Designing an antibody Fv against valine-tRNA ligase

The target is valine-tRNA ligase from Acinetobacter populi, possibly a single domain of it.

Target sequence: MRTNSISIRLIPKAELGRLQKDLNKIQKQHDQITTKLSNEGFVAKAPAAVVEGKKAKLAEFADQLAKIKANMEQIAAL

Starting Fv, with the heavy chain (HC) and light chain (LC) each numbered sequentially: VH: EVQLVESGGGLVQPGGSLRLSCAASGFTLKYWEIHWVRQAPGKGLEWVASIYALEGSTSYADSVKGRFTISADTSKNTAYLQMNSLRAEDTAVYYCARPDDFDSDYDDTGGFGYWGQGTLVTVSS VL: DIQMTQSPSSLSASVGDRVTITCRASQSINNRLAWYQQKPGSAPSLLIYSASTLESGVPSRFSGSRSGTDFTLTISSLQPEDFATYYCQQSSGSPPWTFGQGTKVEIK

A model of the two together, with the target as the first chain:
Amino acid sequence: MRTNSISIRLIPKAELGRLQKDLNKIQKQHDQITTKLSNEGFVAKAPAAVVEGKKAKLAEFADQLAKIKANMEQIAAL
Amino acid sequence: EVQLVESGGGLVQPGGSLRLSCAASGFTLKYWEIHWVRQAPGKGLEWVASIYALEGSTSYADSVKGRFTISADTSKNTAYLQMNSLRAEDTAVYYCARPDDFDSDYDDTGGFGYWGQGTLVTVSS
Amino acid sequence: DIQMTQSPSSLSASVGDRVTITCRASQSINNRLAWYQQKPGSAPSLLIYSASTLESGVPSRFSGSRSGTDFTLTISSLQPEDFATYYCQQSSGSPPWTFGQGTKVEIK
């Protein structure tokens, strides 16, 4: 038995709510790392691998924030 | 979306071996601590091991030292738990988990915000 | 190793009740204490980290507090979905990151 294509139905208000919760969490984490990397004492004293790791995480959070915001804009335009 | 998916559980005799996998998606595993936590049937949670692949550092609970080895393949975005010399008391659901990144001090691992669904390991004759 | 003494081991409560669960650390762990909820057949989910900070998406009826090495999880008005087992976990310094033994919250 072959099924026809399955339509995924978006519920725009519910999806925007979920994306807003994700945005809030990622924004908080992004801002916390930004503050840490702005601290000259931390950057000077921490092991290089720790600083490298936080910089990489910051870049990933920034990318995630951009993607979440883009998705929210697309859904809001529907 | 951050996801962790464990696999490799099953039935094994005492003295046997299994390798568990923790496939990560939605983040680059190399930059995050990955932890294994187990739960024996009807019991509480027990931390087992951790790896931080960026630094190459690993840690183990005393109950598994010398028998279990945690590793990561960053090209596959996957962590592994090699379990050797298995005993009946190793019977448990094994979860992999990742912390949220907290900023009170460097190396702060706060709470585990992300968990896989778990994989059951049964060690029985 | 740091031992986490969690109490009570179980409790019975009605919807709407205020519930408190405590953990005591065997030595100072600063604020490095997390609380988890676990329902049967599911992985634990994080409720609170850093002793008192609510994880995103967790209802505001959950709160955490610290007094020295004593930590408390409070549910201000118990809801039907809150019947579960709760664990504390310390993450101070070096592993192991020890858990409390758990508290099962049951419907009265």

Every structure and every effect on binding described here is predicted by computation, not measured.

The first candidate has asparagine in place of HC Asp100, leucine in place of HC Asp101, glycine in place of HC Asp107 and proline in place of HC Tyr114, all in CDR-H3. The modelled interaction gets weaker, and the starting design remains the baseline. There, HC Asp100 forms a salt bridge with target Lys25, HC Tyr114 hydrogen-bonds to the same lysine, and HC Asp101 pairs with target Lys54 and Lys57. The candidate has no reliable pose. Losing acids that face lysines is a plausible cause, though no replacement is isolated.

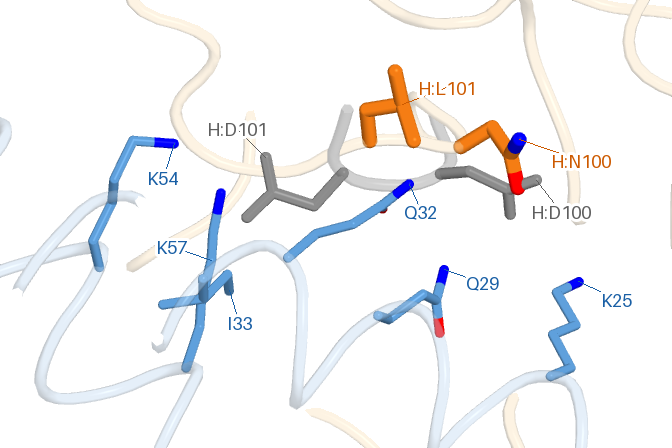
Leucine at HC 101 and asparagine at HC 100 are overlaid on the baseline pose near target Lys25, Lys54 and Lys57, with old side chains gray, new ones orange and target residues blue. Here and below, any dashes link polar atoms that lie close in one sampled model; the text counts only contacts that most of the models share.

Serine in place of HC Thr28, in CDR-H1, strengthens the modelled interaction and becomes the baseline. Threonine hydrogen-bonds to target Glu60 through both backbone and side chain, whereas serine keeps only the backbone bond. Elsewhere, HC Phe102 settles against target Lys25 and HC Tyr106 leaves target Val50. These shifts do not clearly explain the gain.

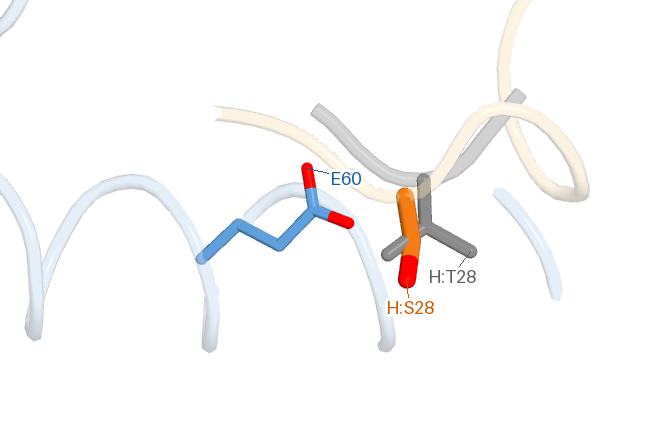
Serine replaces HC Thr28 beside target Glu60.

With aspartate in place of LC Glu55, in CDR-L2, the modelled interaction gets stronger, and this replacement is carried forward. The shorter acid gives up packing against target Lys25 but keeps the salt bridge, while HC Tyr106 returns to target Val50. Aspartate may hold the same charge pair with less flexibility to lose.

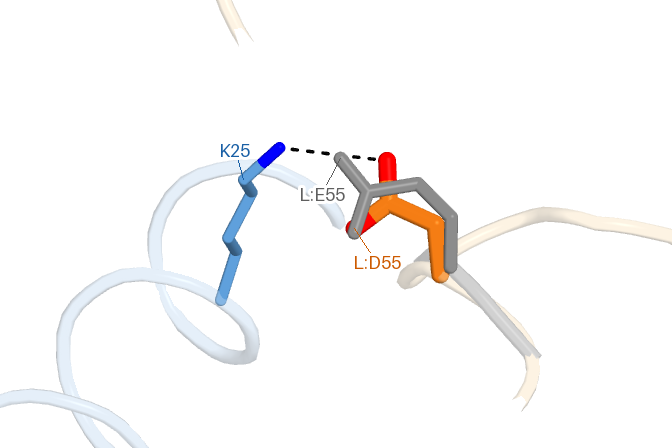
Aspartate replaces LC Glu55 beside target Lys25.

The next candidate combines glutamate in place of HC Ser28, leucine in place of HC Tyr31, methionine in place of HC Phe102 and arginine in place of LC Tyr49. Its modelled interaction is far weaker, so the baseline stands. In the baseline, HC Tyr31 rests on target Ala56, HC Phe102 lies against target Lys25, Lys28 and Gln29, and LC Tyr49 hydrogen-bonds to Lys28. No dependable pose emerges for the candidate. Glutamate near target Glu60 and arginine near target Lys28 could both be repelled, but the causes cannot be separated.

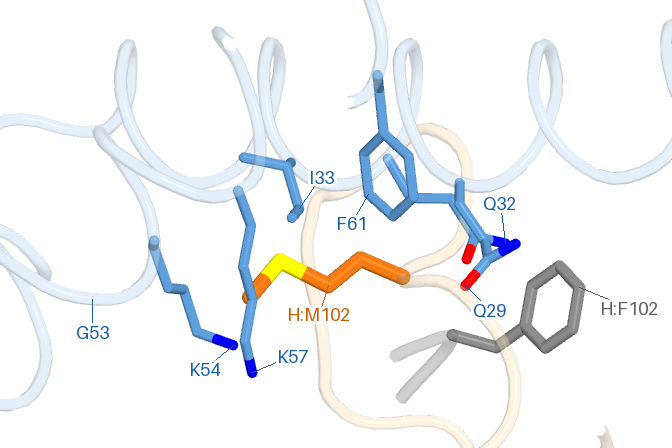
Methionine at HC 102 is overlaid on the baseline pose, with target Gln29, Gln32 and Ile33 among the residues drawn.

Glutamate in place of LC Ser56 leaves the modelled interaction about the same and is not kept. Serine hydrogen-bonds to the backbone of target Lys21 and touches Lys25. Glutamate lies along target Lys21, Asn24 and Lys25 and hydrogen-bonds to Asn24 instead, apparently an even trade.

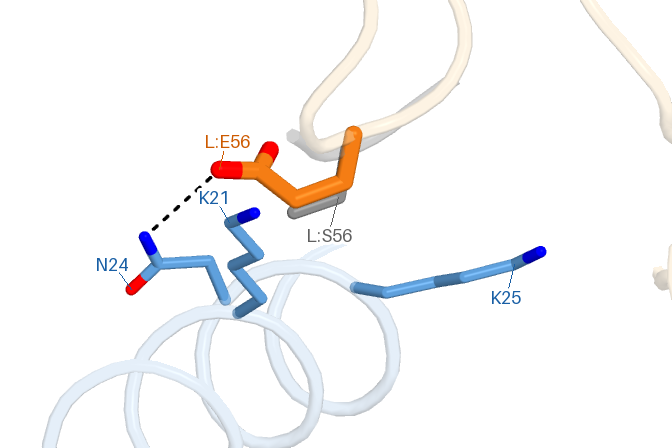
Glutamate replaces LC Ser56 near target Lys21, Asn24 and Lys25.

Asparagine in place of HC Asp101 makes the modelled interaction far weaker, and the baseline is unchanged. Aspartate forms salt bridges with target Lys54 and Lys57 and a backbone hydrogen bond with target Gln29. Asparagine merely rests on target Ile33, and neighbouring HC Phe102 loses target Lys25 and Lys28. Since the two side chains are nearly the same size, charge is probably what matters here.

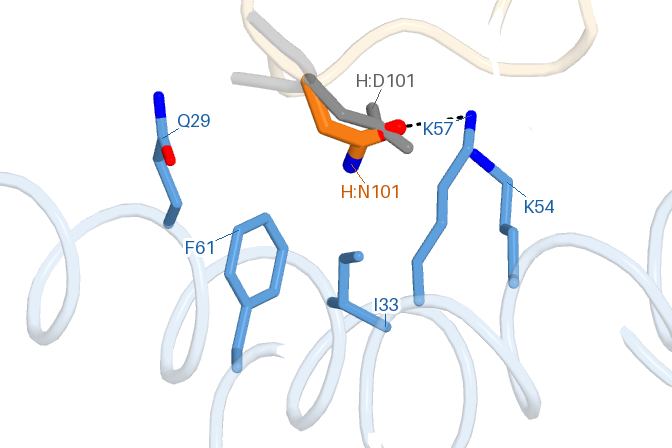
Asparagine replaces HC Asp101 among target Gln29, Ile33, Lys54 and Lys57.

With tyrosine in place of HC Asp107, the modelled interaction hardly changes, and the baseline stays. Aspartate has no lasting contact with the target, while the ring reaches target Val50. This added nonpolar contact seems too little to matter alone.

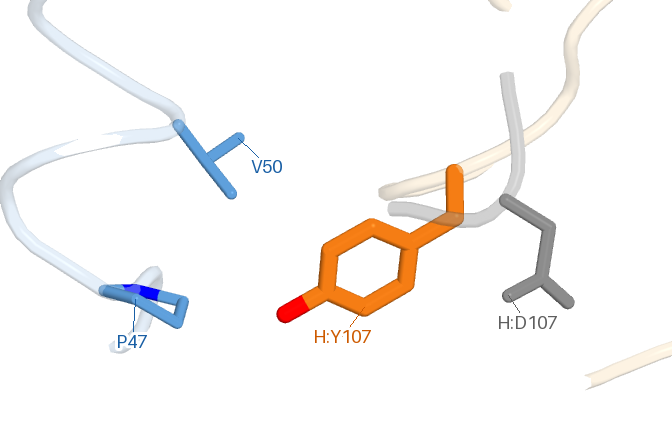
Tyrosine replaces HC Asp107 near target Pro47 and Val50.

Arginine in place of HC Leu54, in CDR-H2, gives a much weaker modelled interaction and is dropped. Leucine sits against target Ala49, whereas arginine forms a salt bridge with target Glu52. Meanwhile HC Glu55 loses Ala49, and HC Asp101 no longer nestles against target Lys57. The new charge pair apparently cannot repay the lost packing.

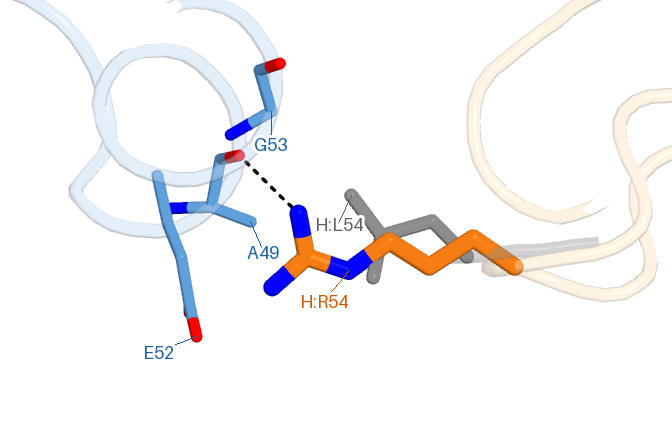
Arginine replaces HC Leu54 near target Ala49, Glu52 and Gly53.

Another candidate has leucine in place of HC Phe27, lysine in place of HC Phe102, threonine in place of HC Gly113 and glutamate in place of LC Asp55. The modelled interaction weakens greatly, and none is kept. In the baseline, HC Phe27 and HC Gly113 only graze the target, and the candidate's own pose is too uncertain to read. It undoes the earlier gain at LC 55 and puts a positive charge where a ring lay against target Lys25 and Lys28; either may contribute.

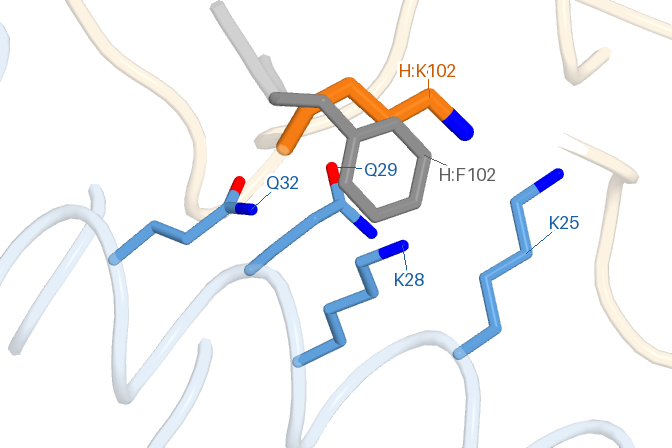
Lysine at HC 102 is overlaid on the baseline pose near target Lys25, Lys28, Gln29 and Gln32.

Now take isoleucine in place of HC Gly26, glutamine in place of HC Glu33, tyrosine in place of HC Asp107 and glutamate in place of LC Ser56. The modelled interaction gets stronger, and all four enter the baseline. HC Ile26 keeps the backbone hydrogen bond to target Gln64, and HC 33 has no stable contact before or after. HC Tyr107 covers target Pro47 and Val50, while LC Glu56 again bonds to target Asn24.

Elsewhere, HC Glu1 pairs with target Arg18, HC Ser28 gains a side-chain bond to target Glu60, and HC Tyr52 bonds to the backbone of target Ala49. HC Trp32 loses a hydrogen bond to Glu60, and HC Tyr106 leaves Val50. The replacements at HC 107 and LC 56 each made little difference alone, so the gain may come from the other two or from the combination.

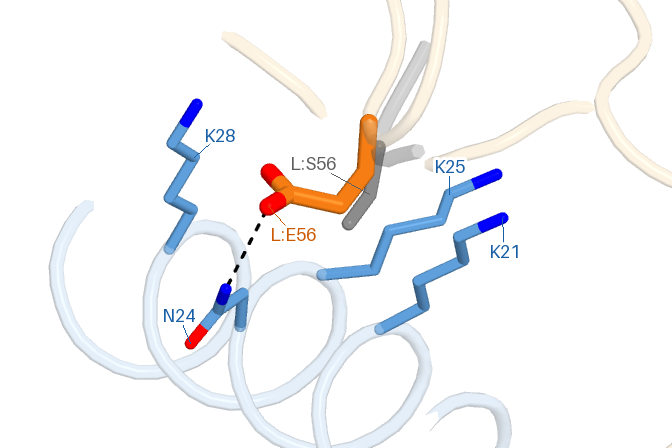
Glutamate replaces LC Ser56 near target Lys21, Asn24, Lys25 and Lys28.

Serine in place of HC Asp100 leaves the modelled interaction far weaker and is set aside. The salt bridge to target Lys25 gives way to glancing contact with Lys25 and Gln29. Despite some new contacts along the loop, HC Asp101 and HC Asp103 lose their backbone bonds to target Gln29 and Gln32, suggesting that the salt bridge helps position CDR-H3.

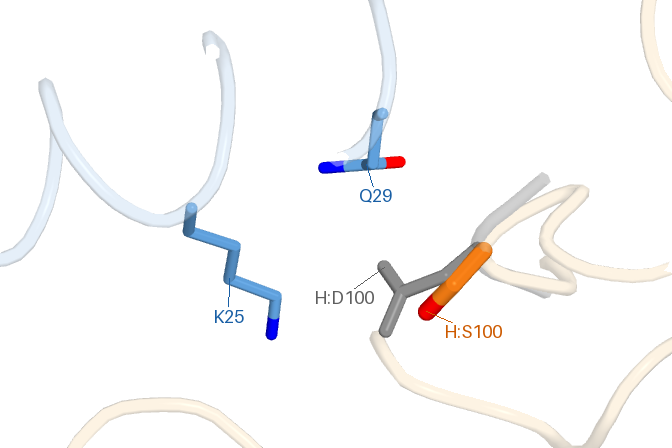
Serine replaces HC Asp100 near target Lys25 and Gln29.

With leucine in place of HC Pro99, the modelled interaction is much weaker, and proline stays. Neither residue makes lasting contact with the target. HC Asp108 gains a salt bridge to target Lys57, but CDR-H2 loses contacts with target Ala49 and Glu52. Proline restricts the backbone, so it may act indirectly by shaping CDR-H3.

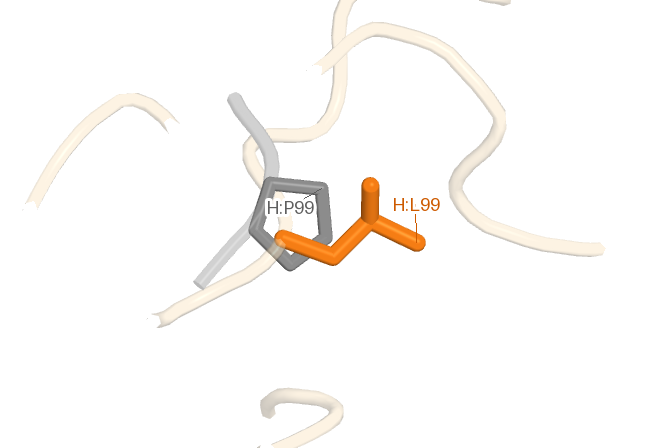
Leucine replaces HC Pro99, with no target residue close enough to draw.

Glutamate in place of HC Phe27 sharply weakens the modelled interaction, so the baseline holds. Phenylalanine only brushes target Glu60, and the candidate has no trustworthy pose, so contacts explain little. The ring may support CDR-H1 from within, and an acid could also be repelled by Glu60.

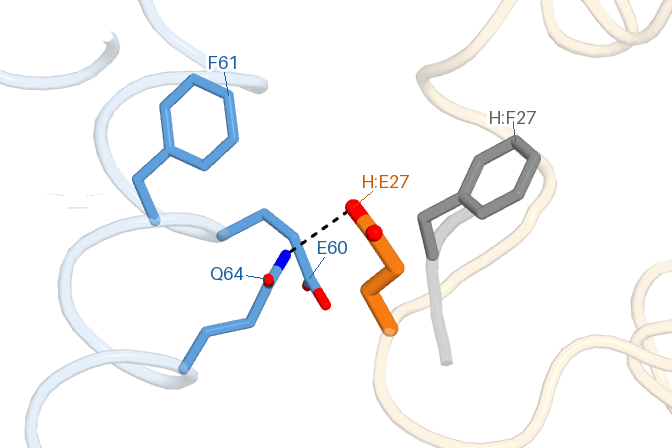
Glutamate replaces HC Phe27 near target Glu60, Phe61 and Gln64.

Threonine in place of HC Asp100 yields a far weaker modelled interaction and is not adopted. It just skims target Gln29, the salt bridge to target Lys25 is gone, and CDR-H2 loses contacts with target Ala49 and Glu52. New contacts with target Lys57 do not compensate. As with serine, a hydroxyl seems a poor substitute for the charge.

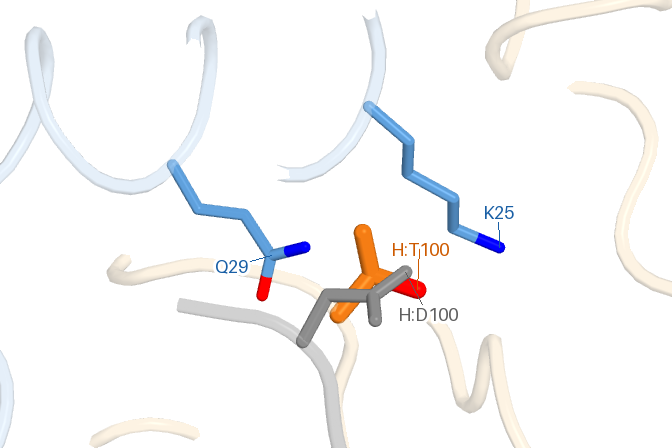
Threonine replaces HC Asp100 near target Lys25 and Gln29.

A further candidate has serine in place of HC Asp100, phenylalanine in place of both HC Tyr107 and HC Tyr114, and arginine in place of LC Tyr49. The modelled interaction gets far weaker, and the baseline remains. There, HC Tyr107 covers target Pro47 and Val50, while the other two tyrosines lightly touch target Lys25 and Lys28. The candidate cannot be placed reliably. Serine at HC 100 is already very costly alone, so we learn little about the other replacements.

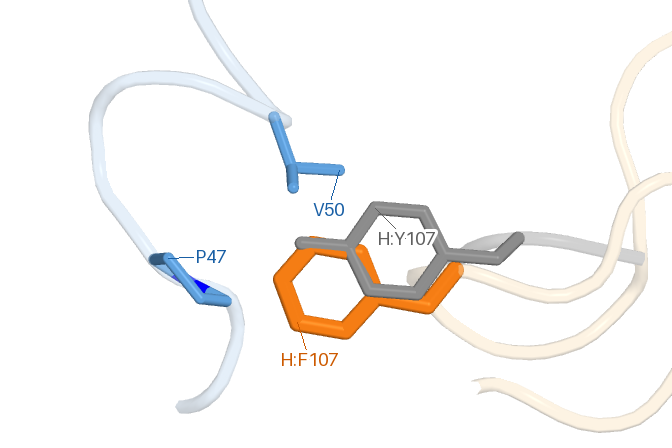
Phenylalanine at HC 107 is overlaid on the baseline pose near target Pro47 and Val50.

The best design carries HC Ile26, Ser28, Gln33 and Tyr107 with LC Asp55 and Glu56. Its modelled interaction is far stronger than the starting design's, and its interface is predicted with confidence.

Final sequence: VH: EVQLVESGGGLVQPGGSLRLSCAASIFSLKYWQIHWVRQAPGKGLEWVASIYALEGSTSYADSVKGRFTISADTSKNTAYLQMNSLRAEDTAVYYCARPDDFDSDYYDTGGFGYWGQGTLVTVSS VL: DIQMTQSPSSLSASVGDRVTITCRASQSINNRLAWYQQKPGSAPSLLIYSASTLDEGVPSRFSGSRSGTDFTLTISSLQPEDFATYYCQQSSGSPPWTFGQGTKVEIK

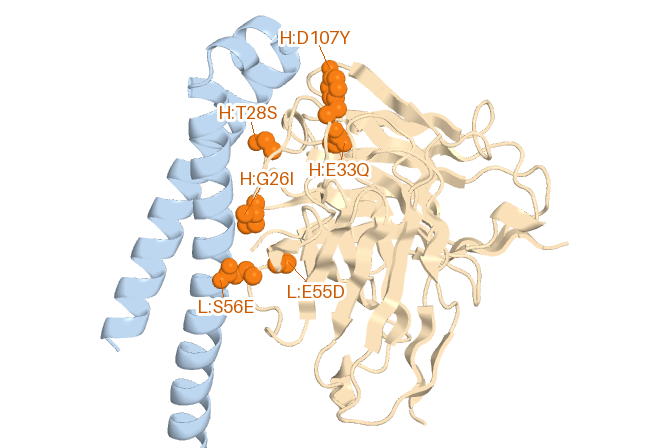
The final complex shows the target in pale blue, the binder in pale orange and the side chains that differ from the start as orange spheres.

Against this target, the predictions favor short acids facing the helical lysines: HC Asp100 and LC Asp55 at target Lys25, and HC Asp101 at target Lys54 and Lys57. They also favor keeping HC Pro99 and HC Phe27, probably for loop shape, along with nonpolar leucine at HC 54 and serine at HC 28.

Aromatic side chains fill out the predicted interface, though their individual worth is less certain. HC Trp32 meets target Lys57 and Phe61, HC Phe102 lies along target Lys25, Lys28 and Gln29, and HC Tyr106 and Tyr107 cover the patch around target Pro47. The predictions argue against neutralizing HC 100 or 101, replacing HC Pro99 with leucine, and introducing glutamate at HC 27 or arginine at HC 54, even when a new salt bridge appears.